Q: How can a nanobody grip a site where greasy side chains lie among acidic and amide groups, spread over helices, a strand and loops? The target is a PqqD family protein from Paenibacillus.

Target sequence: MMYKLNARDFGWNKIDEDFVVFTMTDEKYHVFNETAKDLFEFIHVHEGCSIDDINNYFKQNYEIENQEQLSQDIKILLEQMQQIGMLYEIS

Starting nanobody: DVQLQESGGGLVQAGGSLRLSCAASGSDNSLMNRGWWRQAPGKEREFVARINSSGKTKLADSVKGRFTISIDSAENTLALQMNRLKPEDTAVYYCFANLITIYWGQGTQVTVSS

Co-folded model of the target and the binder:
């Protein structure tokens, strides 16, 4: 399962400590927390990535005891990014 | 979606303490920032405190040293311990949770009498 950004359907800006994303399909602003920004930047830099790439990145960079919960929570975050139109899934 | 419910507000004398709680239900996520904003009568909503998924906290300058934000792991609830309360702390306190969308509670009234 691969995830890619809909690069033409949103913009972003860093305002003070906030990471603000504007989604063009619904013309809404979203305020990403630092974890959501981190995931976005990972996908952006790698020009798409698999769920395994993402899980491995978070496993190595976040001190979270429950790895099953981490994987589940990452999947929920990805679904939210899909719902606002930033991300699409390629099987 | 996440639903948030505050509790623990009330009337307290200046110098006193209160502990606010915020329970989350629905599709909560361990990666969320959680925290508190407040709104006093006739004023805009202002930031009070937040805690991120790694436990790092930030507090507004006006409450540093008096307020403590924490997550109660036994109850899995967000808490705001408010000590040495002042009349200026009178406000409706809103809890929030945020990942890419901000969810707000309904608010709980805190009134500090002189």
């Amino acid at each position: 399962m691969m995830y890619k950004l809909n690069a033409r359907d949103f913009g972003w800006n860093k305002i003070d400590e906030d990471f603000v994303v504007f989604t063009m399909t619904d013309e809404k602003y979203h305020v990403f927390n630092e974890t959501a920004k981190d995931l976005f930047e990972f996908i952006h830099v790698h020009e798409g990535c698999s769920i395994d790439d993402i899980n491995n990145y978070f496993k190595q960079n976040y001190e979270i005891e429950n790895q099953e919960q981490l994987s589940q929570d990452i999947k929920i975050l990805l679904e939210q990014m899909q719902q606002i139109g930033m991300l699409y899934e390629i099987s | 979606d996440v639903q948030l419910q505050e509790s623990g507000g009330g009337l307290v004398q200046a110098g006193g303490s209160l502990r606010l709680s915020c329970a989350a239900s629905g599709s909560d996520n361990s990666l969320m920032n959680r925290g508190w904003w407040r709104q006093a009568p006739g004023k805009e909503r202002e930031f009070v405190a937040r805690i991120n998924s790694s436990g790092k906290t930030k507090l507004a300058d006006s409450v540093k040293g008096r307020f403590t934000i924490s997550i109660d792991s036994a109850e899995n609830t967000l808490a705001l311990q408010m000590n040495r309360l002042k009349p200026e702390d009178t406000a409706v306190y809103y809890c929030f949770a945020n990942l890419i969308t901000i969810y707000w509670g309904q608010g709980t009234q805190v009134t500090v009498s002189s």

A: It has to cover nonpolar surface while giving buried polar groups hydrogen-bond partners. All structures and outcomes here are computed, not measured, and may be mistaken. Numbering runs sequentially along each chain, not by an antibody scheme.

Q: In the binder, CDR1's M32 grazes target N33, while CDR3's L99 pairs backbones with that residue and rests on target L77. Can M32→W + L99→P be regarded as beneficial?

A: No, the pair is predicted to be highly detrimental, and no reliable pose emerges. Proline lacks a backbone NH, which could break the pairing, but the bulky tryptophan may share the blame.

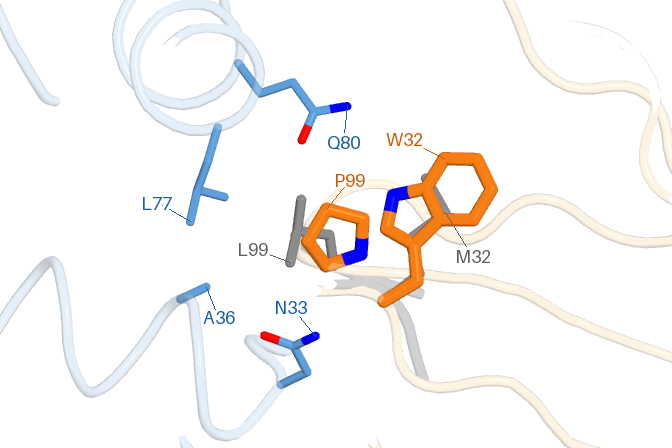
M32→W + L99→P near target N33, A36, L77 and Q80, with old side chains gray, new ones orange and target residues blue. These views use one predicted model apiece and draw its polar contacts as dashes; a bond that most other predictions lack is treated as absent in the text.

Q: Binder N29 lies against target D73 and hydrogen-bonds to its backbone; binder N98 bonds to target V31 and N33. Is N29→P + N98→R an upgrade?

A: No, it's a predicted downgrade. Proline only brushes target D73, and arginine loses the bond to target V31. New CDR1 contacts with target Q69, T35 and Y62 apparently fail to compensate.

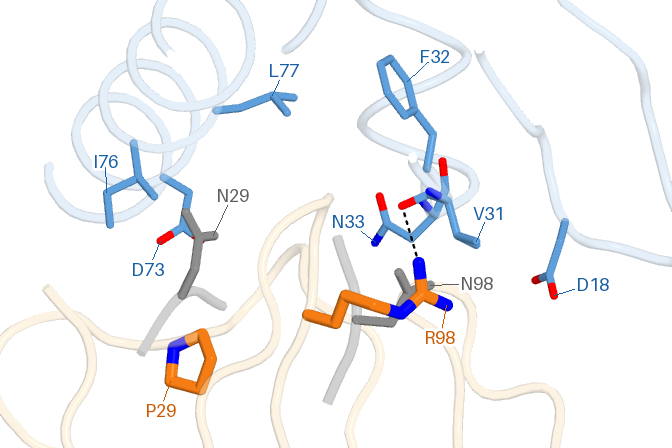
N29→P + N98→R near target V31, N33 and D73.

Q: Binder L31 nestles against target T35 and D73, its backbone bonding to target N33. How should L31→K rank against the running best?

A: Far below it in the predictions, with no dependable pose. Partly burying a charge probably costs more than the nearby aspartate can repay.

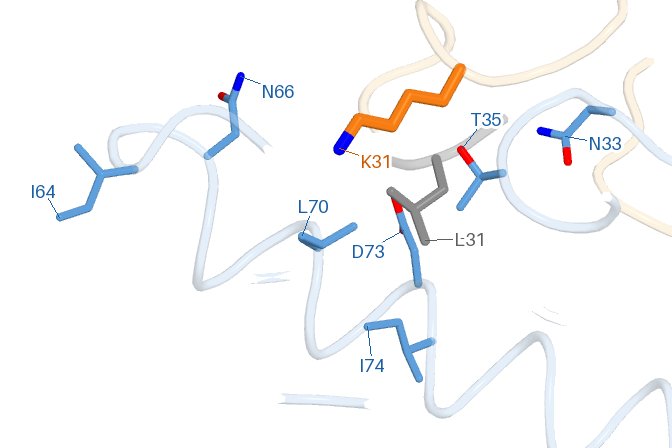
L31→K near target N33, T35, L70 and D73.

Q: The binder's N33, in CDR1, touches the target's N33 and hydrogen-bonds to target E34. Is N33→D beneficial for engaging the target?

A: Yes, it is predicted to help, and this design becomes the running best. Aspartate still touches target N33 and now hydrogen-bonds to it in place of E34. A carboxylate may be a better acceptor for that amide.

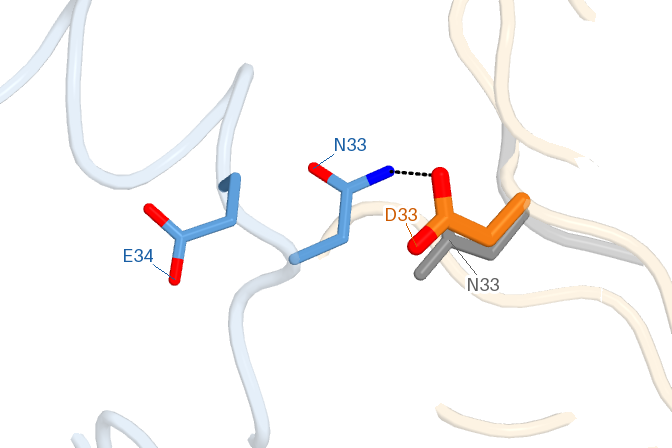
Binder N33→D near target N33 and E34.

Q: CDR3's I100 now pairs backbones with target V31 and sits among target F32, Q80 and I84. Is I100→Y an upgrade?

A: No, it's a large computed downgrade. Tyrosine keeps those side-chain neighbors and adds target L77, but the backbone bond disappears. The ring may push the loop away from the strand.

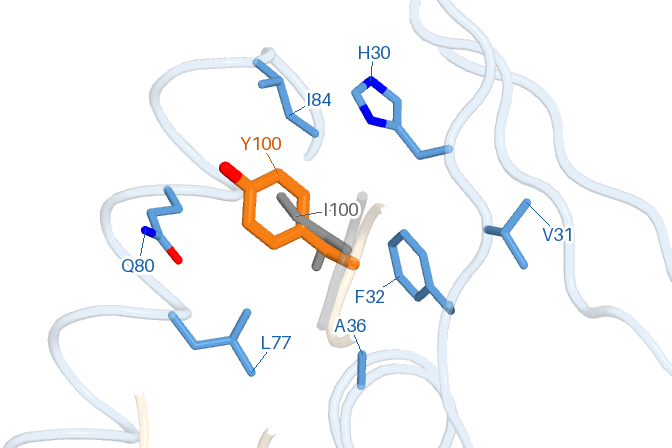
I100→Y near target V31, F32, L77, Q80 and I84.

Q: Where does L99→A rank, shortening the binder leucine that meets target L77?

A: Below the running best in predicted binding. Alanine keeps the backbone bond to target N33 but cannot reach L77. Binder L31 picks up target L70 and L77, yet binder I100 and I102 lose their hold on target V31, suggesting that leucine helps position CDR3.

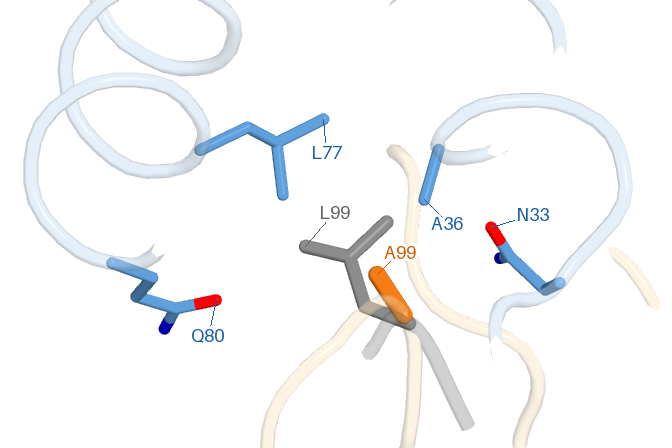
L99→A near target N33, A36, L77 and Q80.

Q: Can N29→F, replacing the CDR1 amide that bonds to the backbone of target D73, be considered beneficial?

A: No, it is modelled as very detrimental. Phenylalanine finds no lasting contact, plausibly because its ring cannot replace that hydrogen bond.

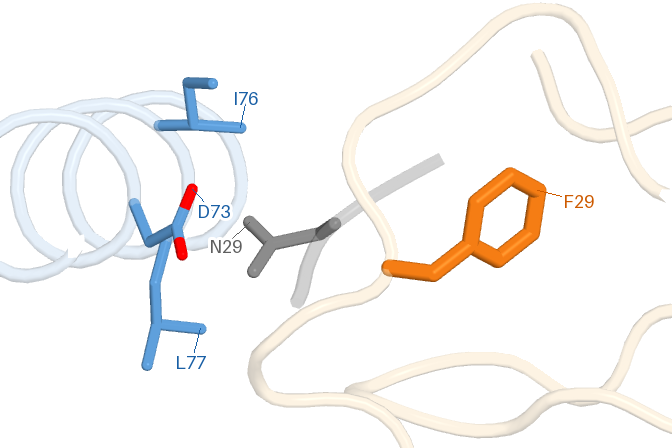
N29→F near target D73, I76 and L77.

Q: N29→Y + M32→T alters that same partner of target D73, plus the methionine skimming target N33. Is it an upgrade?

A: No, a steep downgrade is predicted. Tyrosine makes no stable contact, and threonine remains marginal. Binder S30 loses its backbone bond to target D73, and binder D33 its bond to target N33, so the disturbance seems to spread along CDR1.

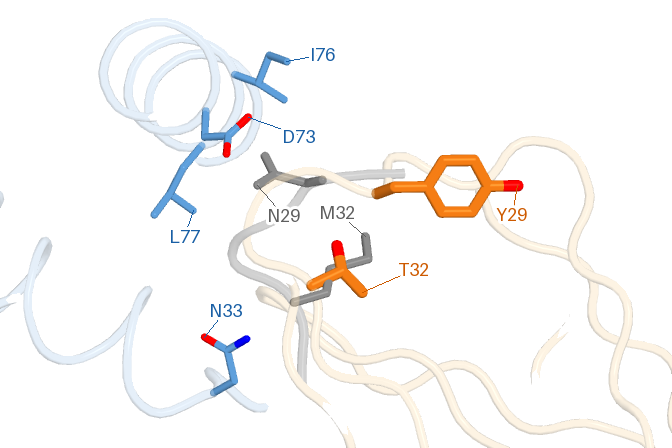
N29→Y + M32→T near target N33, D73, I76 and L77.

Q: Binder S30 bonds to target D73 through backbone and side chain, and binder I100 contacts target V31, F32, Q80 and I84. How does S30→R + I100→V rank?

A: Below the running best, as computed. Arginine leaves target D73 for Q69, while valine loses target I84 and the backbone bond to V31. Either mutation could account for the drop.

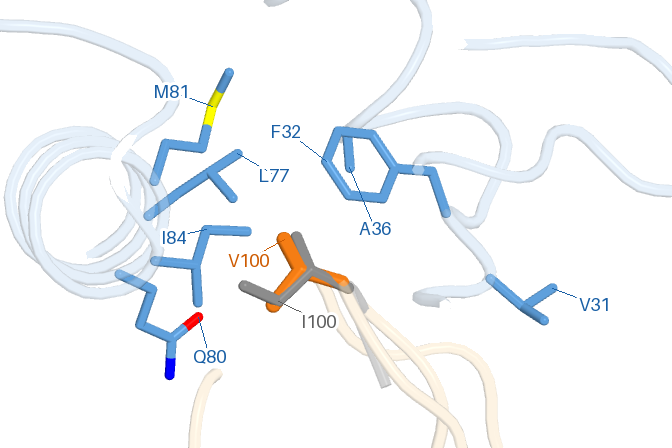
I100→V near target V31, F32, Q80 and I84.

Q: Is I100→R beneficial, in place of the isoleucine lying against target F32 and I84?

A: No, it is predicted to be severely detrimental, leaving no credible bound arrangement. A long, charged side chain probably suits this largely nonpolar patch poorly.

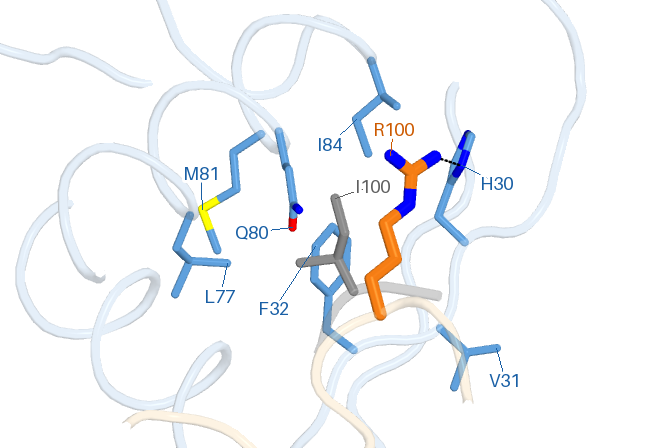
I100→R near target F32, L77, M81 and I84.

Q: Binder I100 and T101 both pair backbones with target V31. Is I100→Y + T101→M an upgrade?

A: No, it's a major predicted downgrade. Neither position keeps that pairing, and methionine only skims target H30 and V31. Tyrosine alone already does comparable harm, so methionine's share is unclear.

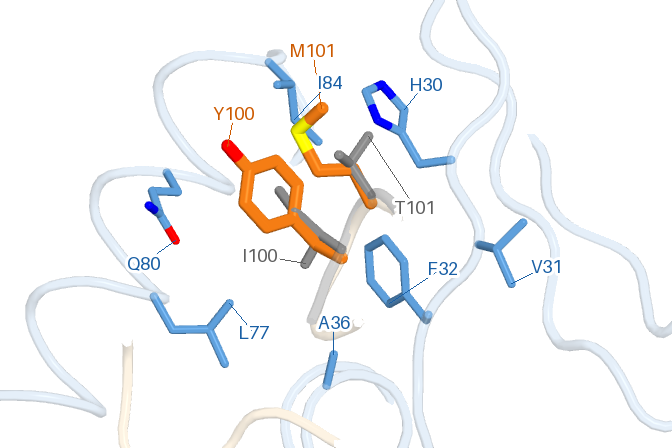
I100→Y + T101→M near target H30, V31, F32 and I84.

Q: How does N29→Y rank by itself, replacing the asparagine held against target D73?

A: It is predicted to fall below the running best. Tyrosine now touches target I76 and hydrogen-bonds to Q80, but binder S30 and D33 lose the same bonds as with N29→Y + M32→T. That pair fares worse still, suggesting that M32→T adds harm there.

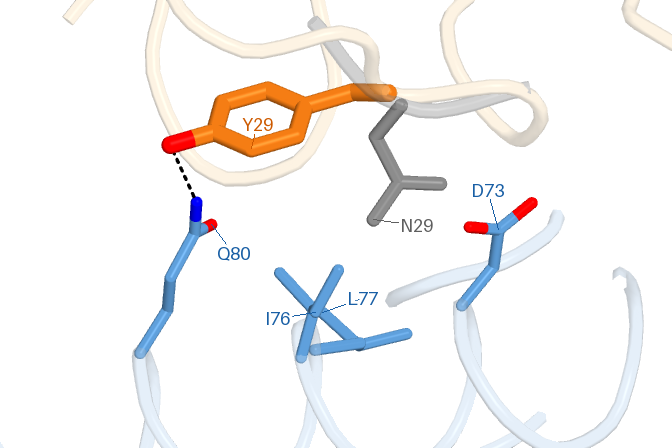
N29→Y near target D73, I76, L77 and Q80.

Q: In CDR3, T101 shares a backbone bond with target V31, and I102 leans on the same valine. Can T101→D + I102→V be regarded as beneficial?

A: Yes, predicted binding improves, and both join N33→D in the running best. Aspartate trades the backbone bond for contact and a hydrogen bond with target H30, while valine still meets target V31. Pairing a carboxylate with histidine is a plausible gain, though neither mutation is assessed alone.

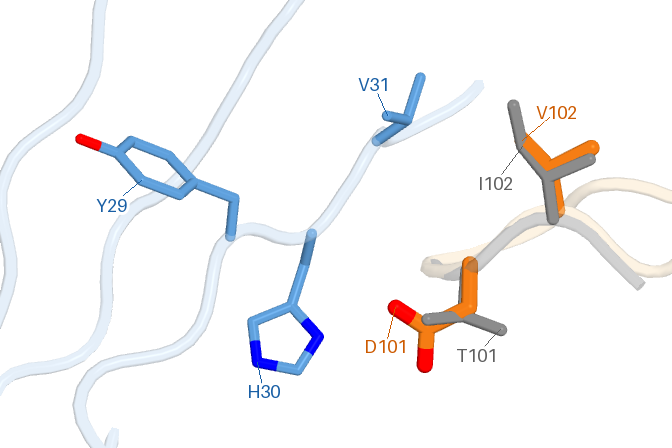
T101→D + I102→V near target Y29, H30 and V31.

Q: CDR1's D28 has no persistent contact, and CDR2's S54 lightly brushes target Y62 and E63. Is D28→I + S54→F an upgrade?

A: No, it's a sideways move in the predictions and is not carried forward. Isoleucine stays unengaged, while phenylalanine settles against target Y62 and I64. The contacts don't explain why this brings no gain.

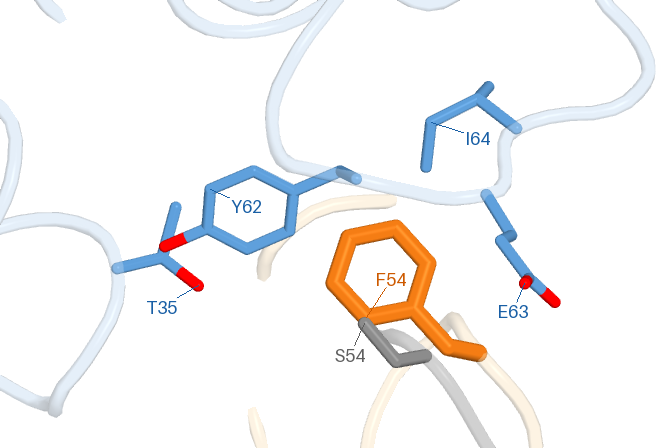
S54→F near target T35, Y62, E63 and I64.

Q: S54→N + I100→N changes that peripheral serine and the isoleucine beside target F32, Q80 and I84. Where does it rank?

A: Far below the running best in computed binding. Binder N54 stays peripheral. Binder N100 touches target F32 and L77 but loses Q80, I84 and the backbone bond to V31. An amide in this greasy patch is the likelier culprit, though unproven.

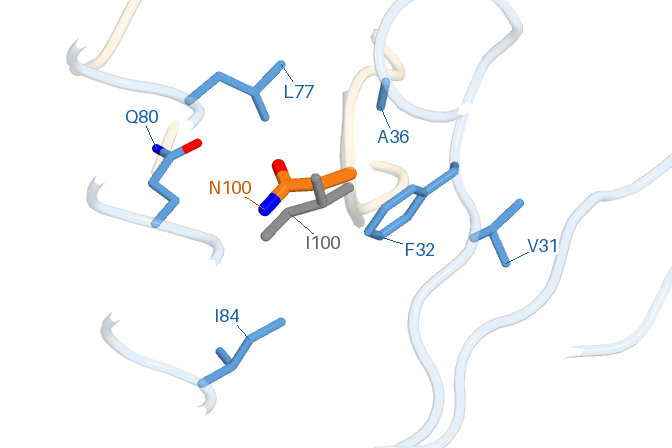
I100→N near target V31, F32, L77, Q80 and I84.

Q: Is L99→F beneficial, where leucine pairs backbones with target N33 and touches target L77?

A: No, it is expected to be strongly detrimental. Phenylalanine retains both interactions, so the contacts offer no explanation; the ring may simply fit poorly.

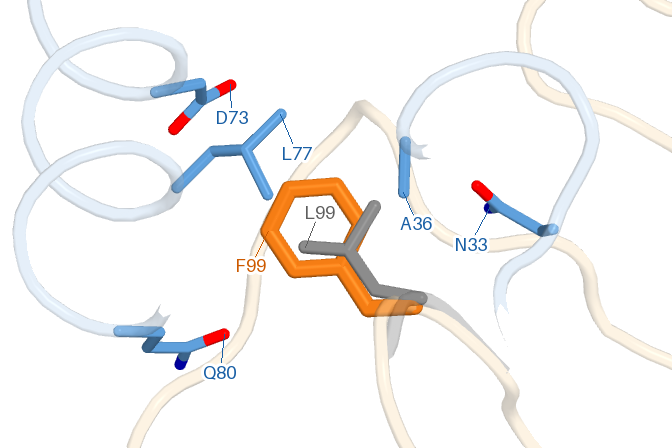
L99→F near target N33, A36, D73, L77 and Q80.

Q: Binder D33 hydrogen-bonds to target N33, and binder D101 to target H30. Is D33→P + D101→N an upgrade?

A: No, it's a large predicted downgrade, without a trustworthy pose. Proline removes a hydrogen-bonding side chain and may distort CDR1, while asparagine removes the charge beside the histidine. Their effects cannot be separated.

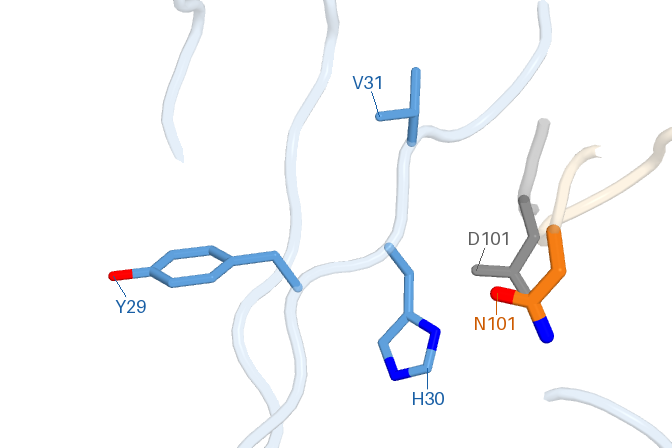
D101→N near target Y29, H30 and V31.

Q: Which design is best overall?

A: The one carrying N33→D + T101→D + I102→V, which has a confidently modelled interface and ranks far above the start in predicted binding.

Final sequence: DVQLQESGGGLVQAGGSLRLSCAASGSDNSLMDRGWWRQAPGKEREFVARINSSGKTKLADSVKGRFTISIDSAENTLALQMNRLKPEDTAVYYCFANLIDVYWGQGTQVTVSS

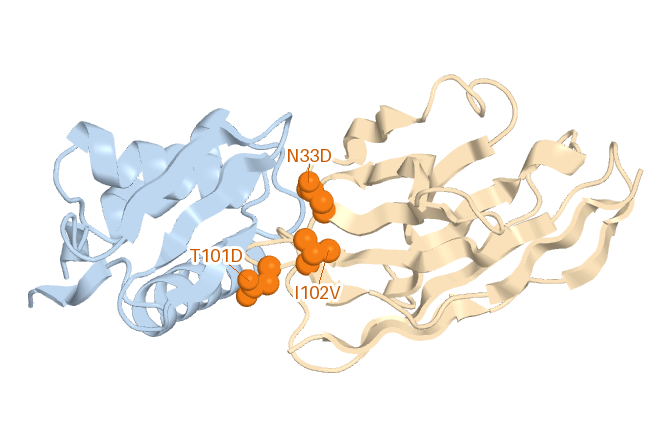
The final complex, with the target pale blue, the binder pale orange and side chains that differ from the start as orange spheres.

Q: What does this target want from a binder?

A: The predictions favor a CDR3 that hydrogen-bonds along target V31 to N33 through binder N98, L99 and I100. They prefer medium-sized aliphatic side chains there: leucine at 99 against target L77, and isoleucine at 100 against target F32, Q80 and I84. Next to these, they favor the combination of aspartate at 101, facing target H30, and valine at 102, on target V31.

In CDR1, they favor small polar N29 and S30 for target D73, nonpolar L31 against target T35, D73 and I74, and aspartate at 33 for target N33. They disfavor aromatic rings at binder positions 29, 99 and 100, positive charge at 31 or 100, and trimming 99 to alanine. Every design adding proline also ranks lower, though always with another mutation present, and extra aromatic contact from CDR2 shows no predicted benefit.